Design review of a minibinder against a bacterial YdhG-like domain-containing protein

Target sequence: MQYDANSPEAYMEMIPEDRKAAMSRLRDTFLQHLPKGFEEGMSYGMIGYVVPHSIYPDGYHCNPKQALPFISIASQKNFIALYHMGIYADPALLNWFQTEYAIRVPVKLDMGKSCIRFKKTEHIPFDLLAELAGKMRVEDWIQLYEKNYKR

Starting binder, 66 residues: DEEIFDLYDIYNQMMPIMQLRGIDPESLSKDVDIDEVLEKIKKLAKSPDELEKIIDEFLDEILKNR

The two are predicted to dock like this:
Amino acid sequence: MQYDANSPEAYMEMIPEDRKAAMSRLRDTFLQHLPKGFEEGMSYGMIGYVVPHSIYPDGYHCNPKQALPFISIASQKNFIALYHMGIYADPALLNWFQTEYAIRVPVKLDMGKSCIRFKKTEHIPFDLLAELAGKMRVEDWIQLYEKNYKR
Amino acid sequence: DEEIFDLYDIYNQMMPIMQLRGIDPESLSKDVDIDEVLEKIKKLAKSPDELEKIIDEFLDEILKNR
Repeated sequence: MQYDANSPEAYMEMIPEDRKAAMSRLRDTFLQHLPKGFEEGMSYGMIGYVVPHSIYPDGYHCNPKQALPFISIASQKNFIALYHMGIYADPALLNWFQTEYAIRVPVKLDMGKSCIRFKKTEHIPFDLLAELAGKMRVEDWIQLYEKNYKR
Repeated sequence: DEEIFDLYDIYNQMMPIMQLRGIDPESLSKDVDIDEVLEKIKKLAKSPDELEKIIDEFLDEILKNR
């Protein structure tokens, strides 16, 4: 894979120069605003924010060696992708994010089945993403995950 | 550049869809040649939404045959 990096720092060195500022700011946003307990690392070739095994020993039920995933970010060819696993199982959170995005961002939200896409880095709503990061504590994510994703 | 996705893009979008559907990535590699699948998807997808649809259809096909 093109970005087979062993750390977020190595990942940042590999991505295109014009993506570095936006990706760095996304990292800072999540590192500053995610509730205590989430940890940054690499997950499937992306920068990921996970619940470590020290907090949730079961890990990800599909692959227990992997810590429970929550958020991932990636520099893709045509956009920066943001994957938030919790928003797809929480209708109130989804509605809040969509409503606030439409108010704050001058372009239409580009959101698929699994990802939020940012084609132009100047339109990334870092303040809104900071608020999104703070919406779900580790304990809240574990409960939602076990209810909706874990069998 | 007629194809708008790199193999990295396709792989990165496939993983979260598998996570949301509860599909084990290692199980995928046992059933199919991942590189052949990724190249086929790369040629078919013309937008991000279409890519997600094609990925879902591919995963449906694999799970149907289990």

The site on the YdhG-like protein combined an aromatic and methionine-rich surface (Tyr44, Met46, Tyr60, Tyr83, Met85) with two basic edges, one at Lys77 and one at Lys113 and Arg117. The binder's first helix lay along that surface, while its N-terminal loop met Lys77 and its fourth helix met the other edge. Nothing was measured in a lab: every structure and every effect was computed. Each mutation was made in the best binder so far, called the template, and compared with it.

Step 1. Gln19Phe raised predicted affinity sharply and was carried forward. In the binder's first helix, Gln19 had rested against target Tyr60 and hydrogen-bonded to it through its own backbone. The phenylalanine lay against Tyr60 and also reached target Leu68, Pro69, Met85, Trp141 and Tyr145. This largely nonpolar pocket probably rewarded a ring that could fill it and had no polar group to bury.

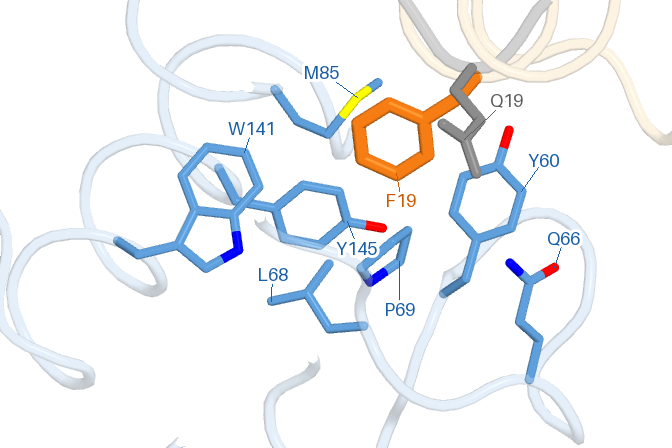
Gln19Phe, with the old side chain in gray, the new one in orange, and target residues including Tyr60, Met85, Trp141 and Tyr145 in blue. Dashes in these pictures mark polar contacts in a single prediction; the text goes by what most predictions agree on, which may be fewer bonds.

Step 2. With Asp6Leu, predicted affinity fell steeply, and the template stood. Leucine in the N-terminal loop still touched target Lys77 but could not make the aspartate's salt bridge. Binder Phe5 also came away from target Phe79, suggesting that the charge had helped position the loop.

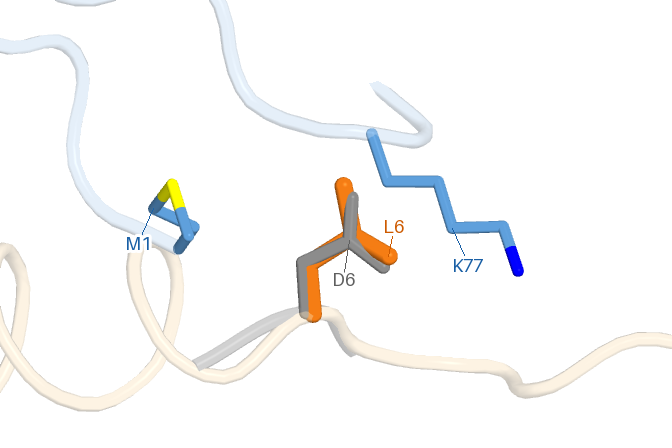
Asp6Leu beside target Met1 and Lys77.

Step 3. Asn12Tyr lowered predicted affinity and was dropped. In the first helix, the asparagine had packed against target Met46. Tyrosine added contacts with target Gly45, Ala74 and Gln76, including a hydrogen bond to the Gly45 backbone, but binder Tyr8 lost touch with target Tyr3 and Tyr11. The ring may have been too bulky to share this space with Tyr8.

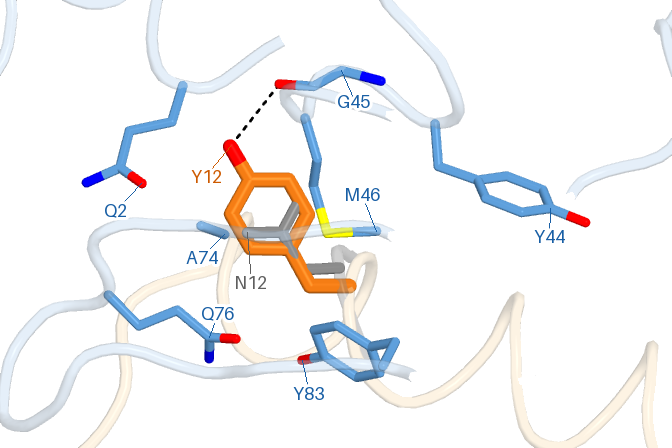
Asn12Tyr with target Gly45, Met46, Ala74 and Gln76.

Step 4. A large fall in predicted affinity followed Glu52Met, which was discarded. From the fourth helix, the glutamate had formed a salt bridge with target Arg117 and hydrogen bonds with the Lys113 and Ser114 backbone and the Ser114 side chain. The mutant could not be placed reliably on the target, so its contacts were unknown. Presumably a nonpolar side chain could not replace a carboxylate in so polar a spot.

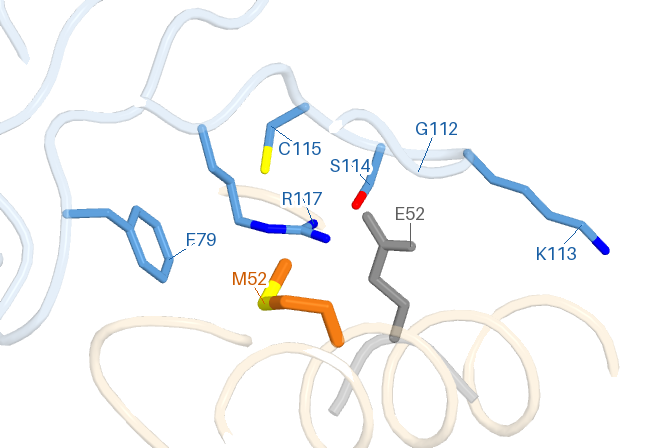
Glu52Met near target Gly112, Lys113, Ser114 and Arg117.

Step 5. Asp56Glu left predicted affinity about level and was not kept. Either acid, one turn further along the fourth helix, formed a salt bridge with target Lys113. The flexible lysine could probably accommodate both lengths.

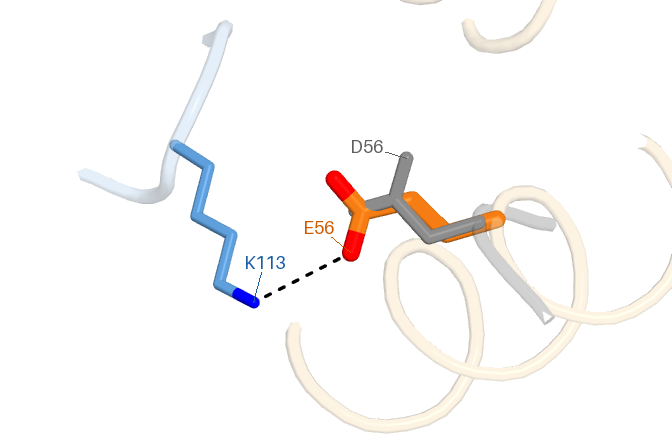
Asp56Glu with target Lys113.

Step 6. Predicted affinity fell sharply with Asp6Ile, leaving the template unchanged. No trustworthy binding arrangement emerged for this mutant. Like leucine, isoleucine removed the charge that had paired with target Lys77, so that loss seemed a likelier cause than the shape of either side chain.

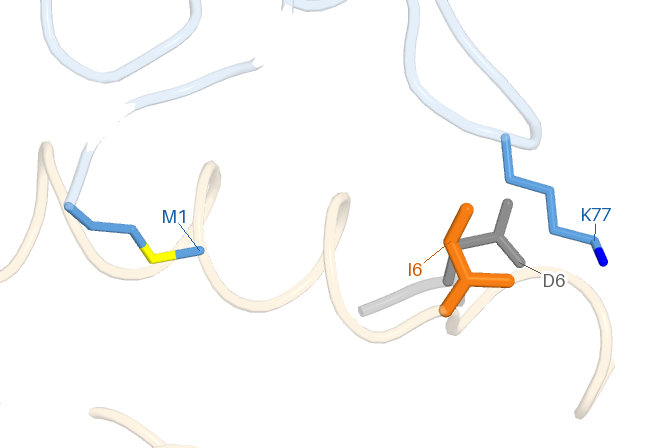
Asp6Ile near target Met1 and Lys77.

Step 7. Pro16Gly made little difference to predicted affinity and was not adopted. The proline, in the first helix, had packed against target Tyr83 and Met85, whereas glycine only grazed these and Ser114. Binder Gln13 meanwhile traded its hydrogen bond to target Ser114 for bonds to Gln76 and Tyr83. Proline's packing had apparently contributed little, or these shifts made up for it.

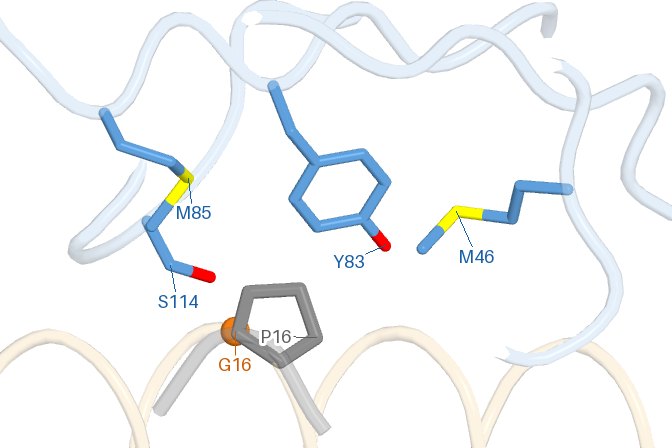
Pro16Gly with target Met46, Tyr83, Met85 and Ser114.

Step 8. Glu52Gln caused a steep fall in predicted affinity and was set aside. Glutamine stayed against target Gly112 and Lys113 and kept the hydrogen bond to the Lys113 backbone, but the salt bridge to Arg117 and the bonds to Ser114 disappeared. Because glutamine is nearly the same shape as glutamate, this result and the methionine one pointed to the negative charge as the essential feature.

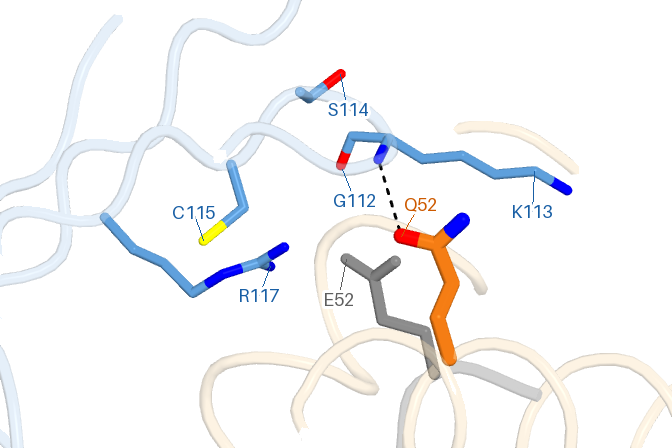
Glu52Gln with target Gly112, Lys113, Ser114 and Arg117.

Step 9. Predicted affinity rose with Pro16Met, and the mutant became the template. Methionine kept the proline's contacts with target Tyr83 and Met85 and extended to Tyr44 and Met46. Its long, flexible side chain likely filled nonpolar space that proline and glycine had left open. Methionine also suits a helix better than either, which may have helped.

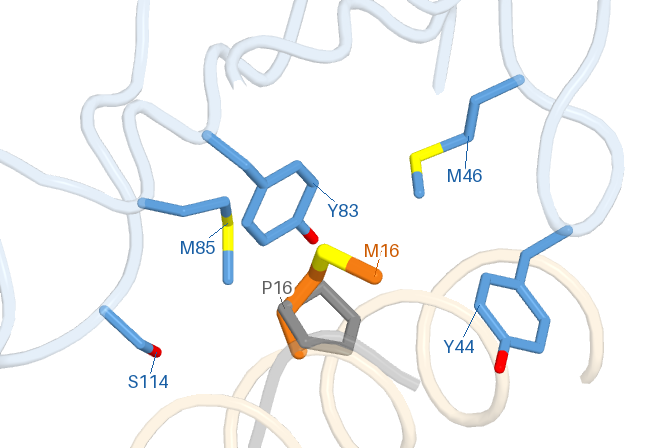
Pro16Met among target Tyr44, Met46, Tyr83 and Met85.

Step 10. Met16Phe lowered predicted affinity greatly, so methionine stayed. The ring touched target Tyr83, Met85 and Ser114 but gave up Tyr44 and Met46, and binder Phe19 lost contact with target Leu68. Nonpolar bulk alone was apparently not enough: a rigid ring probably could not follow the contour that methionine did.

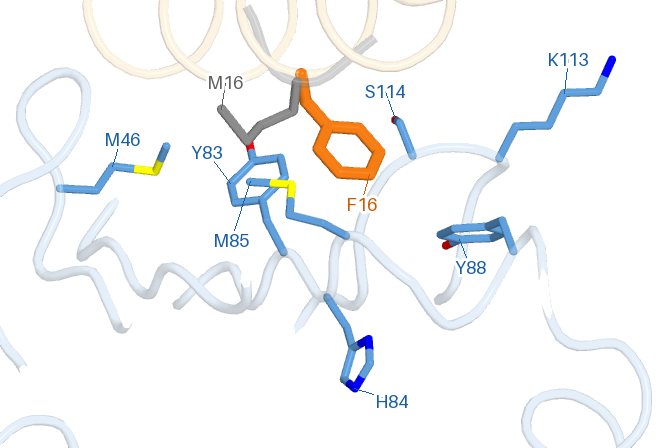
Met16Phe with target Met46, Tyr83, Met85 and Ser114.

Step 11. Ile4Pro brought a rise in predicted affinity and was kept. Both residues hydrogen-bonded to target Asn78 through their backbone, while binder Glu3 regained a backbone bond to target Lys77 that had disappeared in step 9. Proline added no contact of its own, but it may have stiffened the N-terminal loop in a shape suited to this edge.

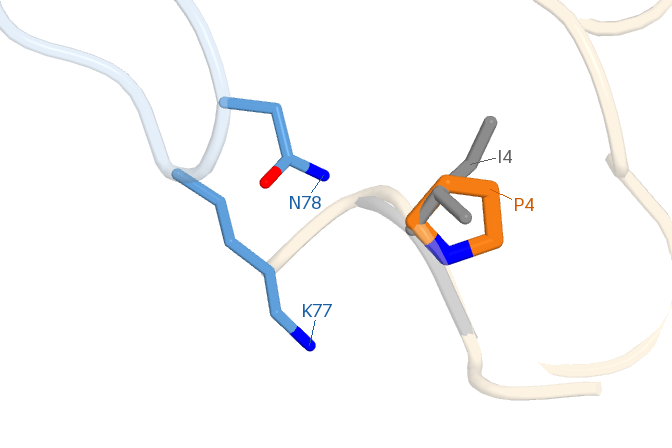
Ile4Pro beside target Lys77 and Asn78.

Step 12. After Asn12Gln, predicted affinity was essentially unchanged, and asparagine was retained. Glutamine kept the contact with target Met46 and a hydrogen bond to Gln76, exchanging packing on Tyr83 for hydrogen bonds to the Tyr44 and Gly45 backbone. Binder Tyr8 again lost target Tyr11, so that loss alone was unlikely to explain step 3. The position seemed to tolerate a slim amide better than a ring.

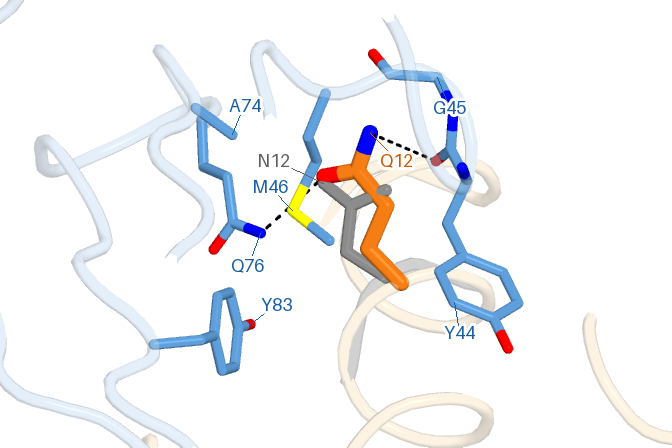
Asn12Gln with target Tyr44, Gly45, Met46, Gln76 and Tyr83.

Step 13. Asp9Tyr lowered predicted affinity and was not carried forward. The aspartate, early in the first helix, had packed against target Gln76 and hydrogen-bonded to the Lys77 backbone. Tyrosine gave up that bond, reaching target Phe79 and hydrogen-bonding to Arg117. Binder Glu3, Phe5 and Asp6 all lost contacts with target Lys77 or Phe79, suggesting that the new interactions came at the expense of the N-terminal loop's hold.

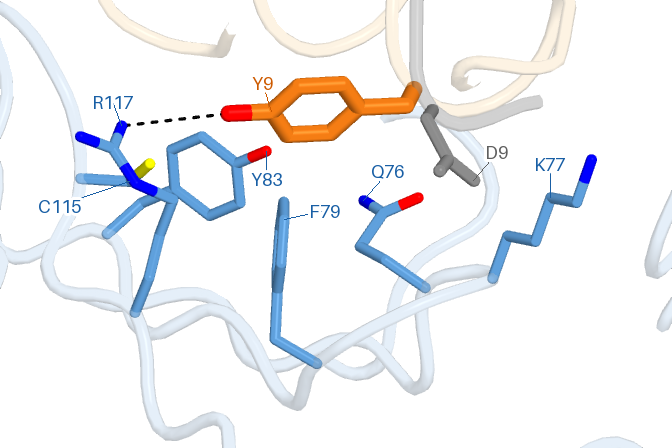
Asp9Tyr with target Gln76, Lys77, Phe79 and Arg117.

Step 14. Gln13Asp raised predicted affinity and joined the template. This first-helix position switched its hydrogen bond from target Ser114 to Tyr83, plausibly because a short carboxylate is a good acceptor for a tyrosine hydroxyl. Binder Glu52 lost its bond to the Ser114 side chain, which was evidently dispensable here. The contacts explained the gain only in part, since Gln13 had also reached Tyr83 in steps 7 and 13.

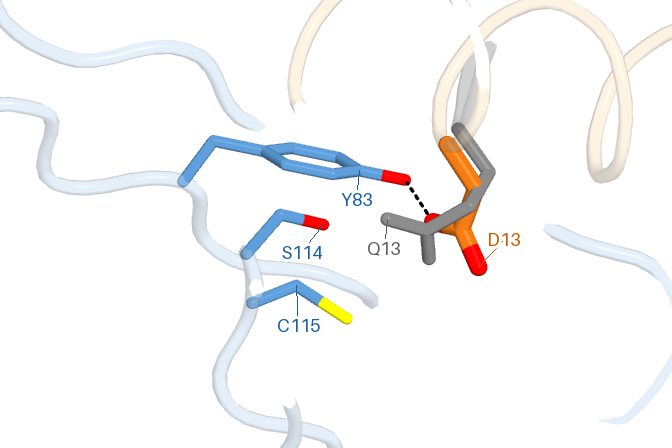
Gln13Asp with target Tyr83, Ser114 and Cys115.

Step 15. Predicted affinity held steady with Ile17Met, which was not kept. Isoleucine in the first helix had only brushed target Ser114, and methionine packed against Lys113, while binder Tyr8 lost some of its contacts. Nonpolar contact with a mobile lysine at the rim probably offered little.

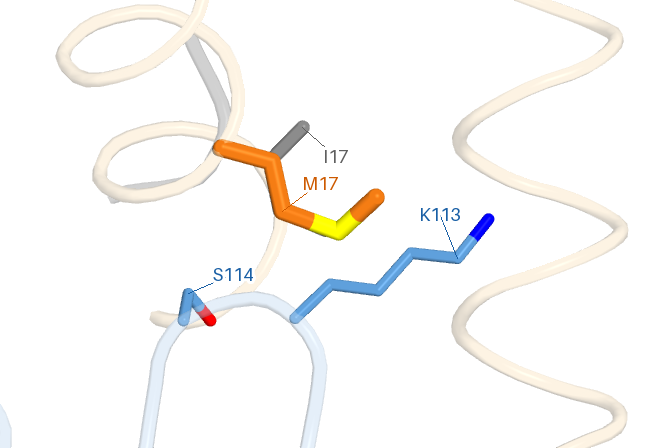
Ile17Met near target Lys113 and Ser114.

Step 16. Gly22Asn had no clear effect on predicted affinity, and glycine remained. In the loop after the first helix, glycine had scarcely reached target Tyr149 and Arg151. Asparagine hydrogen-bonded to target His61 and the Tyr149 backbone, though binder Tyr8 again lost contacts. Such peripheral bonds may simply have replaced bonds to water.

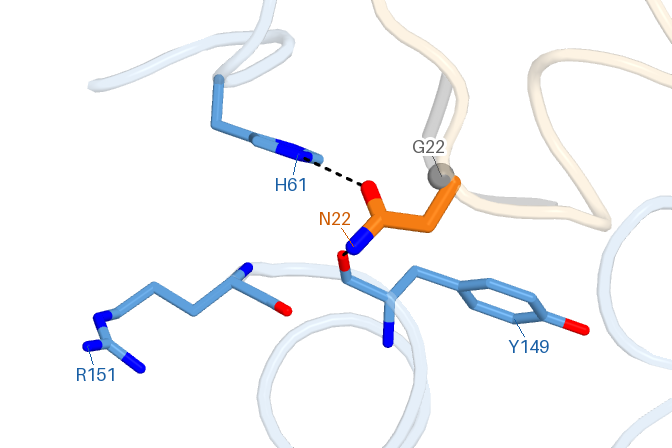
Gly22Asn with target His61, Tyr149 and Arg151.

Step 17. With Glu3Asn, predicted affinity fell, and the mutation was dropped. The backbone hydrogen bond from this loop position to target Lys77 survived, so its own contact did not explain the result. Binder Asp1 lost a hydrogen bond to target Asn78, and Tyr8 lost contacts, as it had in neutral steps. Less negative charge near the basic edge was one possible cause.

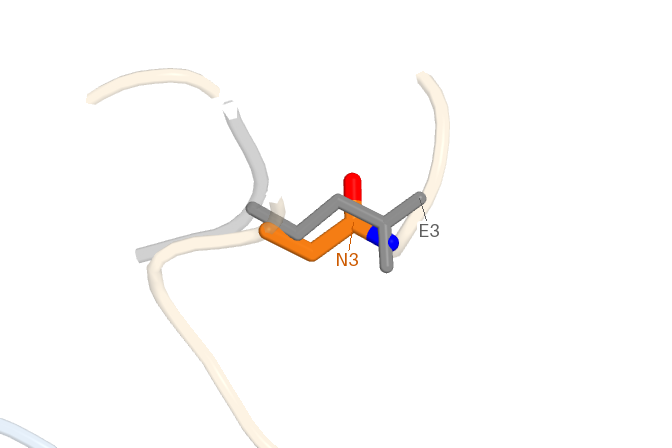
Glu3Asn, with no target residue close enough to be drawn.

The best design was the template from step 14, carrying Ile4Pro/Gln13Asp/Pro16Met/Gln19Phe. Its predicted affinity was far above that of the starting binder, and its interface was modelled with confidence.

Final binder: DEEPFDLYDIYNDMMMIMFLRGIDPESLSKDVDIDEVLEKIKKLAKSPDELEKIIDEFLDEILKNR

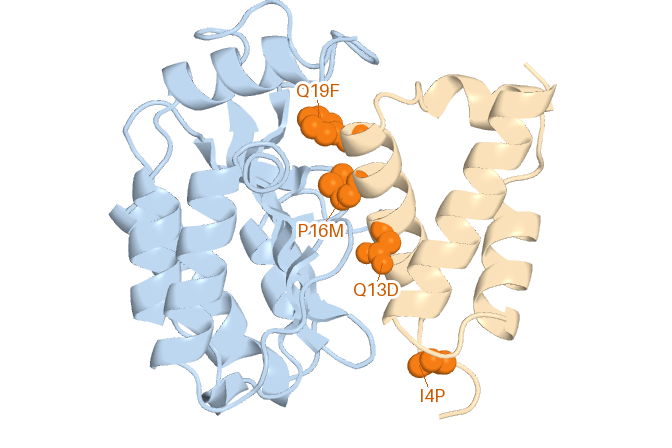
The final complex, with the target in pale blue, the binder in pale orange and the side chains that differ from the start as orange spheres.

The predictions favored a well-fitted nonpolar center held between acidic anchors. At the center, binder position 19 did best with phenylalanine in the pocket of target Tyr60, Pro69, Met85, Trp141 and Tyr145, and position 16 with a flexible methionine spanning Tyr44, Met46, Tyr83 and Met85. Nearby, they favored aspartate at 13 facing target Tyr83 and an amide side chain at 12. Binder Tyr8 and Leu20 also packed extensively but were never varied.

At the edges, the predictions favored keeping Glu52 against target Arg117, with either acid at 56 against Lys113. Around target Lys77 and Asn78 they favored proline at binder position 4 and acids at 3, 6 and 9, although in the final model the salt bridge to Lys77 came from Asp1 and Asp6 only packed against it. The changes to avoid were removing the charge at 3, 6 or 52 and placing aromatic rings at 9, 12 or 16. Extra rim contacts from positions 17 and 22 brought no predicted benefit.